Designing a minibinder for phycocyanin

A phenylalanine projects from a helix of phycocyanin from Pseudanabaena, within a hydrophobic patch bordered by charged residues. This protein is the target, and the starting design is a 64-residue minibinder with four helices. All structures here are computed, and the effect of each swap is deduced from how a prediction model rates the interface, not from measurement.

Target sequence: MLTMNRALDEKTSEVEHVYLTDIEIFNLECFVNTFSLRVMTYSLLRDHAEEITIRTLKLLAQQYPVLVNKQLARCEYDMNSVIRYISLSILRDDELFFRETLMDWLANIINSYQVAKECCTCYRLMQTVVGEVLPSECAMLVKPYSDLAISALINA

Starting binder: MSVFEELFDEDFKEVIRKLAKILGLDSAEELIEQIEKLSDDEDFREFMAEFLKKVKRFLEARKK

Predicted complex (target, then binder):
């Protein structure tokens, strides 16, 4: 109940009469100890989202020029949306939130455009760009979420 | 007055200071400064509103 990680929070709430004790204090300590890095990463992603999007799409256009040129505004909107959801998931430290909010949205895009391979390439390129734009400790927080998106696209 | 404005007044700072004291953190002031820098960000405010409610419940539970 005291963390934004929903899976961990649910397990904690099932411990009746362990009353905000050692388990809940430990979970809150872990959440607070990483809070500054998560907020910094959120802020940097928000502030650099346009740069990350533009650089990623320029690289993607080298491999898929027809897709990017024909759908530029949609690609920009989709990339900015993904970056926003990743940033919120990092802020909340909540992988389940990411799976529930973004994966349904990605499935709709894939079904509509049949572009799973292109999206996988896009997210791998985004990981590279994020590593160039953000400090390495912040980029490390982004990687698990982009890896989840890539994995979902491979298994589709 | 929005709920978010009420949550970012002096009351939220006291909540964060109490939390830091219970967790043995040296100072809440860096945390408060980070939070205030993002006070105009609607997504961040929504997150903080939920977080502060949970912290307040935690603090009230320890009084018992």
């Amino acid at each position: 109940m005291l963390t934004m990680n929903r899976a961990l929070d649910e397990k904690t709430s099932e411990v009746e009469h362990v009353y905000l004790t050692d388990i809940e204090i430990f979970n809150l300590e872990c959440f607070v100890n990483t809070f500054s890095l998560r907020v910094m990463t959120y802020s940097l992603l928000r502030d650099h989202a346009e740069e990350i999007t533009i650089r990623t799409l320029k690289l993607l256009a080298q491999q898929y020029p027809v897709l990017v040129n024909k759908q530029l505004a949609r690609c920009e909107y989709d990339m900015n949306s993904v970056i926003r959801y990743i940033s919120l998931s990092i802020l909340r430290d909540d992988e389940l939130f990411f799976r529930e909010t973004l994966m349904d949205w990605l499935a709709n895009i894939i079904n509509s455009y049949q572009v799973a391979k292109e999206c996988c390439t896009c997210y791998r390129l985004m990981q590279t760009v994020v590593g160039e734009v953000l400090p390495s400790e912040c980029a490390m927080l982004v990687k698990p979420y982009s890896d989840l998106a890539i994995s979902a696209l491979i298994n589709a | 007055m929005s709920v978010f404005e009420e949550l970012f007044d002096e009351d939220f700072k006291e909540v964060i200071r109490k939390l830091a004291k219970i967790l043995g953190l040296d100072s809440a002031e860096e945390l408060i400064e980070q939070i205030e820098k993002l006070s105009d960000d609607e997504d961040f405010r929504e997150f903080m509103a939920e977080f502060l409610k949970k912290v307040k419940r935690f603090l009230e539970a320890r009084k018992k």

Every swap is in the binder, and each mutant is compared with the parent sequence, the best design up to that point.

Problem: What does I35→E + D43→H, in helices 3 and 4, do?

Solution: Predicted affinity falls sharply. In the parent, I35 rests on target F35, while D43 forms a salt bridge with target R84. The mutant cannot be placed reliably. A charge against the aromatic ring is a plausible cause, though the loss of the aspartate may also count.

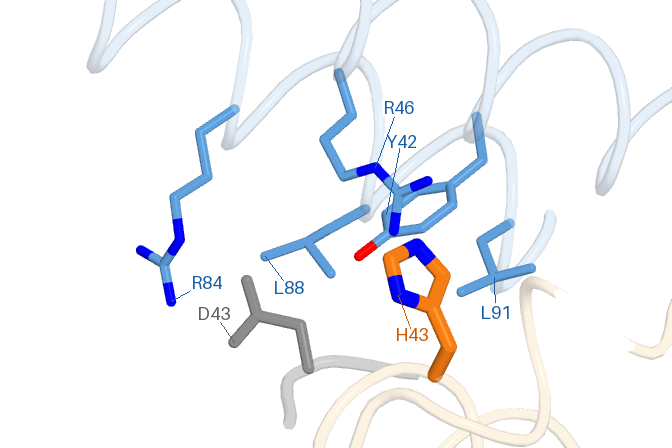
D43→H on the parent's pose near target R84 and L88, with the old side chain gray, the new one orange and target residues blue. Here and below, any dashes link polar atoms that lie close in one sampled model; the text goes by what most predictions agree on, which may be fewer bonds.

Problem: How does D43→Y + K54→L, both in helix 4, fare?

Solution: It is predicted to be harmless but no better, so the parent stays. Y43 trades the salt bridge to target R84 for contact with target L91 and a hydrogen bond to target R92. Position 54 moves from target M1 and L2 to target M4 and L28. Elsewhere one salt bridge forms and another breaks, so gains and losses may cancel.

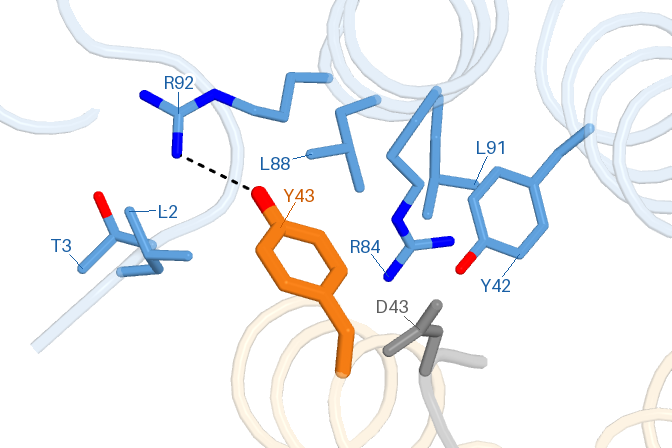
D43→Y with target R84, L88, L91 and R92.

Problem: What follows from L38→I + D43→Q, in helices 3 and 4?

Solution: The calculation strongly disfavors it. Binder L38 only grazes the target around V39 and Y42, while D43 pairs with target R84. Glutamine lacks that charge and isoleucine suits a helix less well than leucine, but with no dependable model of the complex, the cause stays open.

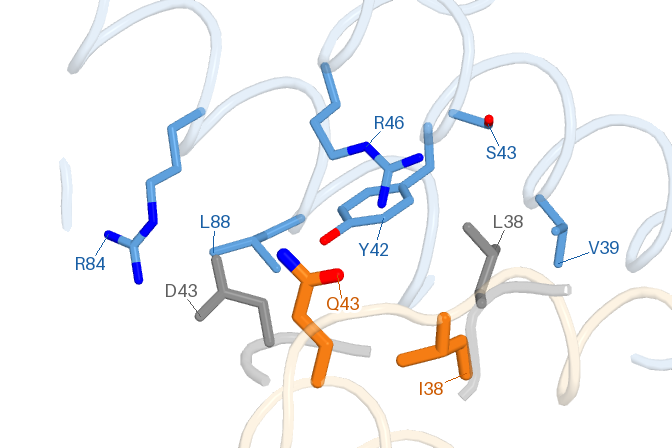
L38→I + D43→Q on the parent's pose, near target V39, Y42 and R84.

Problem: What is the effect of F47→V + A61→R, both in helix 4?

Solution: Predicted affinity rises greatly, and this becomes the parent sequence. V47 gives up the phenylalanine's contacts with target F31 and F35 but keeps target L91 and R92. R61 forms a salt bridge with target E24, where alanine had no lasting partner. Binder L25 and L31 also gain target V32, and Q34 gains target F35. The smaller side chain may let the helices settle while arginine secures one end, but neither swap is tested alone.

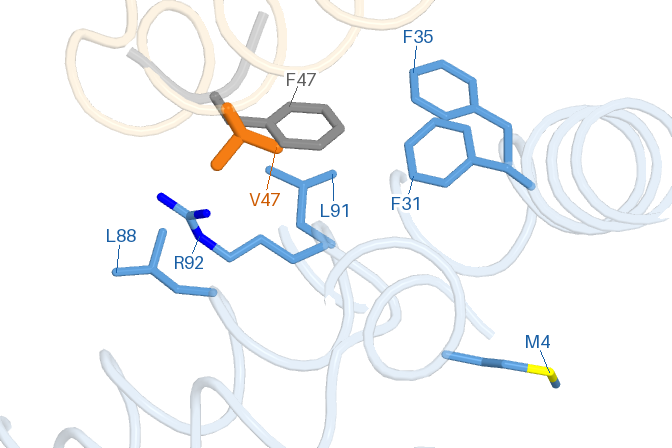
F47→V with target F31, F35, L91 and R92.

Problem: What about E5→D + L31→F, in helices 1 and 3?

Solution: The pair is computed to be neutral and is not kept. Position 5 has no stable target partner either way. Binder F31 meets target V32 and F35 just as leucine does, so the ring seems to fit without adding much.

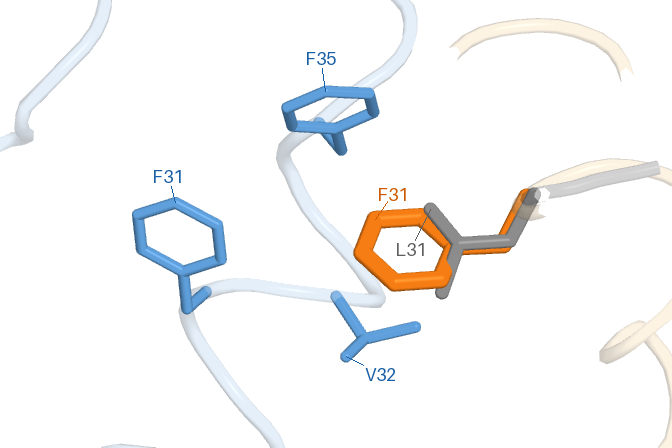
L31→F beside target F31, V32 and F35.

Problem: How does helix 4 take F51→L + V55→N?

Solution: The swaps are predicted to be very harmful. Position 51 leaves target F31 for target F35, and position 55 loses its faint touch on target L28. The binder shifts, and its L31 parts from target V32. A smaller side chain and a more polar one probably fill this hydrophobic stretch less well.

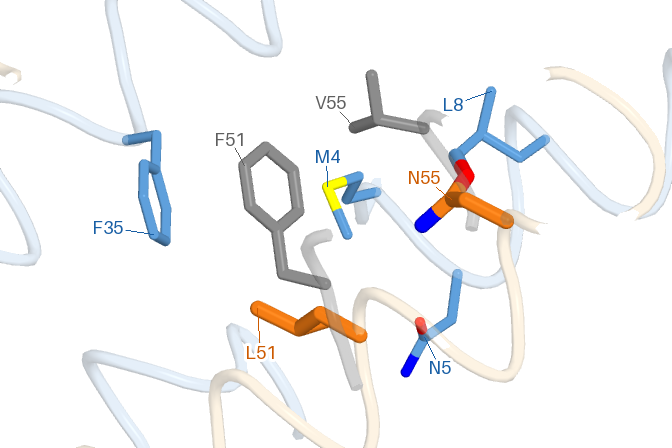
F51→L + V55→N near target M4 and F35, with the parent laid onto the mutant's pose.

Problem: What happens with D43→A + F58→E, toward opposite ends of helix 4?

Solution: Predicted affinity drops steeply. A43 cannot form the salt bridge with target R84. F58 had covered target E24, I25 and L28, whereas E58 brings a negative charge close to target E24, and the binder moves. Repulsion and lost packing are both likely costs.

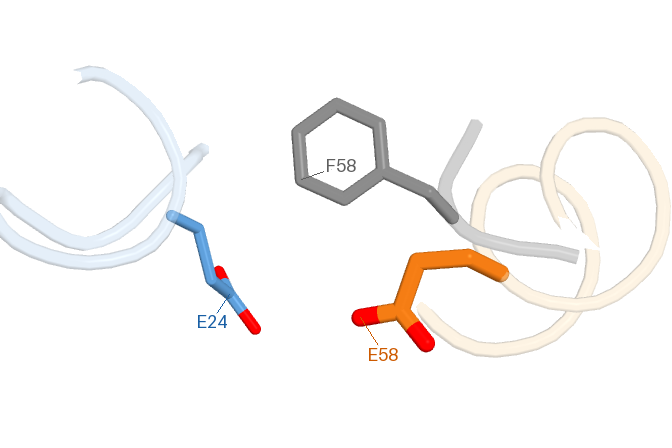
F58→E near target E24, with the parent laid onto the mutant's pose.

Problem: Where does V47→Y + V55→S, again in helix 4, lead?

Solution: It is computed to be highly unfavorable. Y47 adds target F35 to valine's partners, while position 55 goes from brushing target L28 to brushing target L2. The binder sits differently, and its Q34 and F44 both lose target F35. As with the original phenylalanine, a ring at 47 may crowd its neighbors, though serine could share the blame.

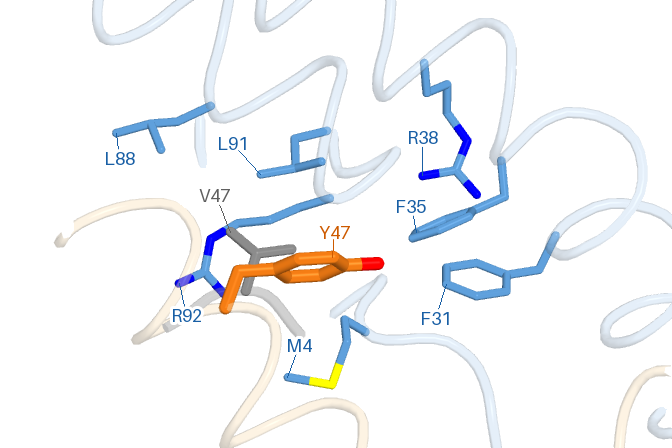
V47→Y with target F35, L91 and R92.

Problem: What comes of L23→H + Q34→V, in helices 2 and 3?

Solution: This mutant is predicted to diminish binding. L23 lies against target L28, E29 and V32, but histidine retains only the glutamate. V34 loses glutamine's hydrogen bond to target S36 and meets target M40 in an altered pose. Polar histidine is probably a poor match for leucine's hydrophobic partners.

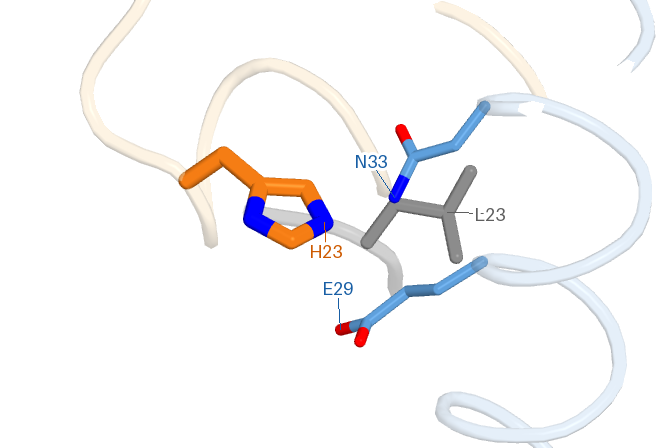
L23→H near target E29 and N33, with the parent laid onto the mutant's pose.

Problem: How does L19→W + F44→W, in helices 2 and 4, compare with the parent?

Solution: It is heavily disfavored by the calculation. L19 had nestled against target L28, and F44 against target F35 and L91. No trustworthy arrangement emerges for the mutant, which suggests that at least one site lacks room for tryptophan.

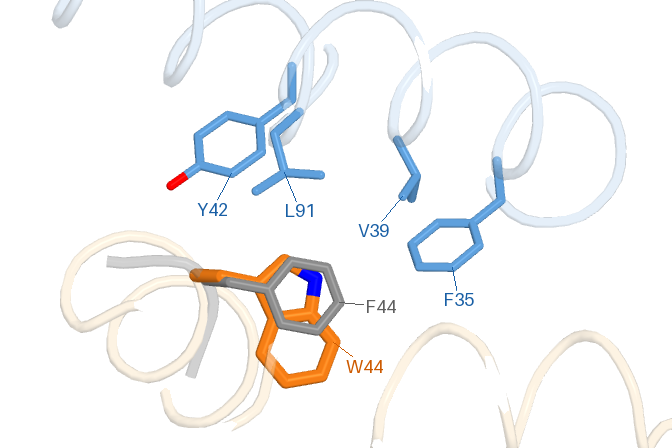
F44→W on the parent's pose, near target F35, V39, Y42 and L91.

Problem: What does Q34→Y + E50→D, in helices 3 and 4, bring?

Solution: It brings a large fall in predicted affinity. Q34 had touched target F35 and hydrogen-bonded to target S36, and E50 had paired with target R92. The binder shifts, and neither replacement holds a steady contact. Tyrosine may be too bulky, and aspartate too short.

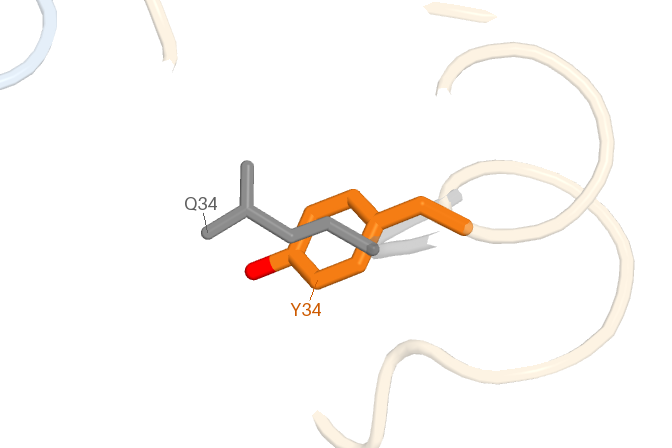
Q34→Y, with the parent laid onto the mutant's pose.

Problem: And L19→P + M48→Q, in helices 2 and 4?

Solution: The pair is computed to be very unfavorable, and its placement is uncertain. The parent uses L19 against target L28 and M48 against target F35. Proline likely disrupts helix 2, while glutamine offers a polar amide to a hydrophobic surface.

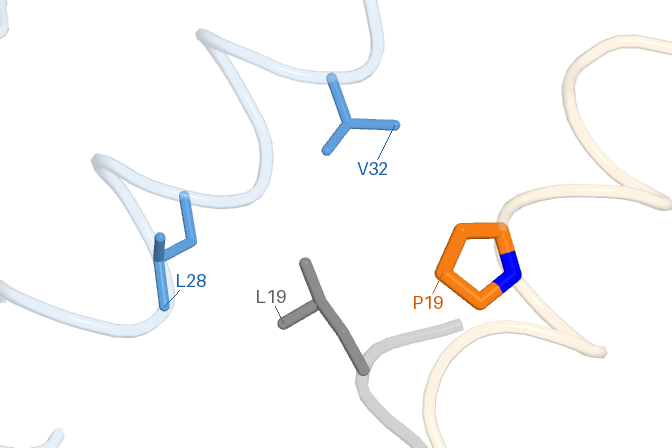
L19→P on the parent's pose, near target L28 and V32.

Problem: What results from L38→M + E50→R, in helices 3 and 4?

Solution: Predicted affinity holds about level, and the parent stays. M38 packs against target V39 and Y42, a surface that leucine hardly reaches. R50 still touches target R92, but like charges replace the salt bridge. Better packing may offset poorer electrostatics.

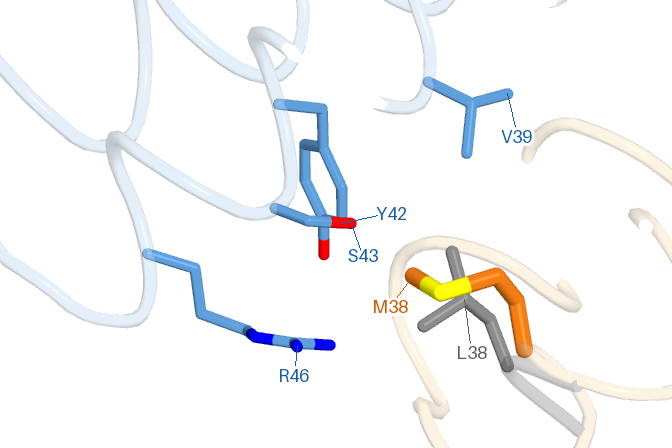
L38→M with target V39, Y42, S43 and R46.

Problem: How does helix 3 respond to L31→V + Q34→I?

Solution: The swaps are predicted to boost binding, and both enter the parent sequence. V31 lets go of target V32 but keeps target F35. I34 forfeits the hydrogen bond to target S36 yet spans target F35, S36 and V39. Binder L25 also gains target N33, and F44 gains target V39. Broader hydrophobic packing seems to outweigh the lost bond, with the credit going to the pair.

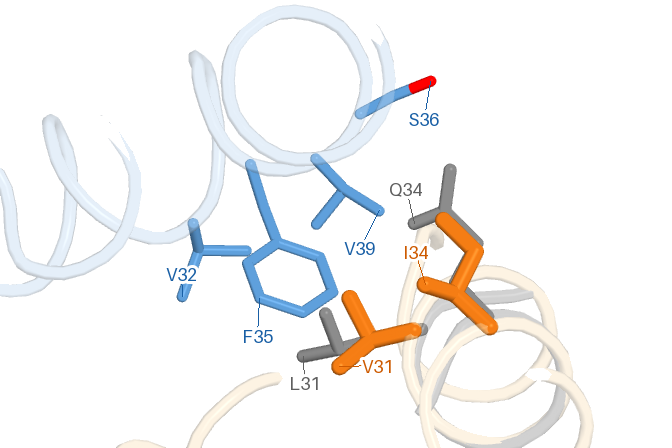
L31→V + Q34→I with target V32, F35, S36 and V39.

Problem: What does D41→V + R61→H, in a loop and helix 4, do?

Solution: Predicted affinity falls a long way, and the complex has no reliable geometry. D41 had supplied a hydrogen bond to target Y42 and a salt bridge to target R46, and R61 a salt bridge to target E24. Valine and mostly uncharged histidine probably loosen both ends of the interface.

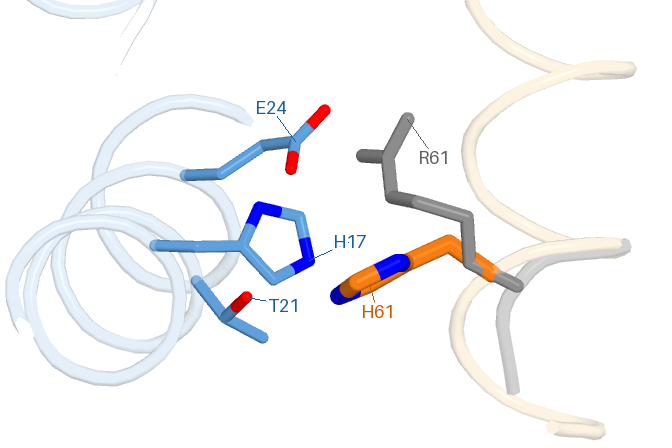
R61→H on the parent's pose, near target H17, T21 and E24.

Problem: How does L23→F + D41→I, in helix 2 and that same loop, fare?

Solution: It is predicted to be severely harmful, with no convincing bound position. Isoleucine cannot reproduce the polar bonds to target Y42 and R46, and phenylalanine may overfill leucine's place by target L28 and E29. Both mutants lacking D41 fare badly, which implicates that residue without isolating it.

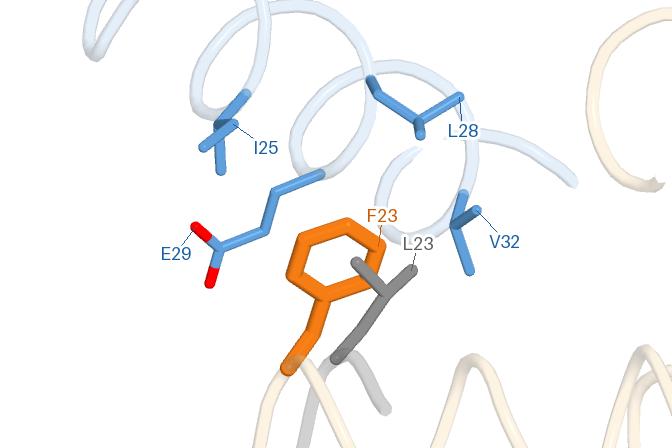
L23→F with target I25, L28, E29 and V32.

Problem: What is the effect of L38→M + K54→Y, in helices 3 and 4?

Solution: The calculation favors it, and both swaps are kept. M38 again settles on target V39 and Y42. K54 has no lasting contact in this parent, whereas Y54 lies against target N5, D9, E24 and L28 and hydrogen-bonds to that glutamate. Binder R61 adds a salt bridge with target D9. A ring tipped with a hydroxyl plausibly suits this mixed surface, though its share cannot be separated from methionine's.

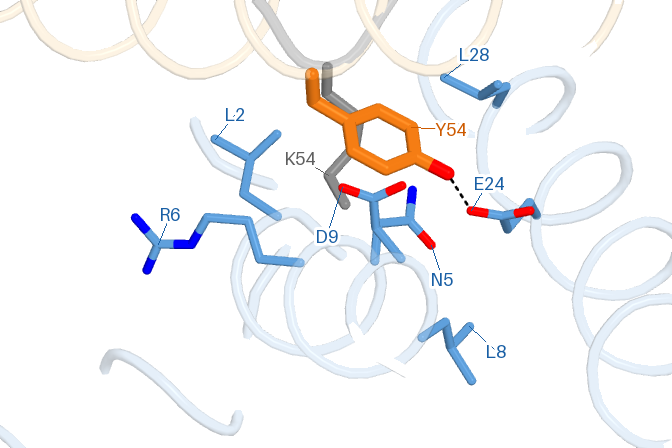
K54→Y with target N5, D9, E24 and L28.

This last mutant is the best design overall. It carries L31→V + Q34→I + L38→M + F47→V + K54→Y + A61→R, its interface is modelled with confidence, and its predicted affinity is far above that of the start.

Final binder: MSVFEELFDEDFKEVIRKLAKILGLDSAEEVIEIIEKMSDDEDFREVMAEFLKYVKRFLERRKK

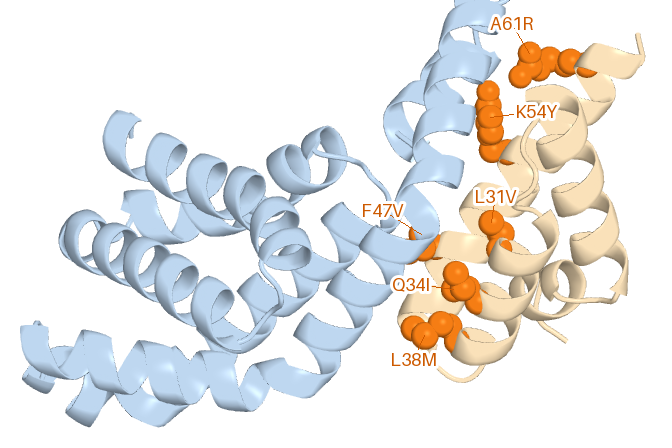
The whole final complex, with the target pale blue, the binder pale orange and side chains that differ from the start as orange spheres.

The predictions favor a hydrophobic center built around target F35, which binder V31, I34, I35, F44 and M48 all touch. Binder M38 extends it toward target V39 and Y42, F51 covers target F31, and L19, L23 and F58 gather around target L28. The favored designs have a compact valine at 47, and the best has tyrosine at 54, where the surface turns polar.

At the rim, the predictions favor complementary charges: acidic binder residues at 41, 43 and 50 facing target R46, R84 and R92, and arginines at 57 and 61 facing the patch of target D9 and E24. The salt bridges at 43 and 50 appear exchangeable when other contacts compensate. Judging from paired swaps, the things to avoid are polar or charged residues in the hydrophobic center, an acid beside target E24, proline within helix 2, larger rings at 19, 23, 34, 44 or 47, and hydrophobic replacements for D41.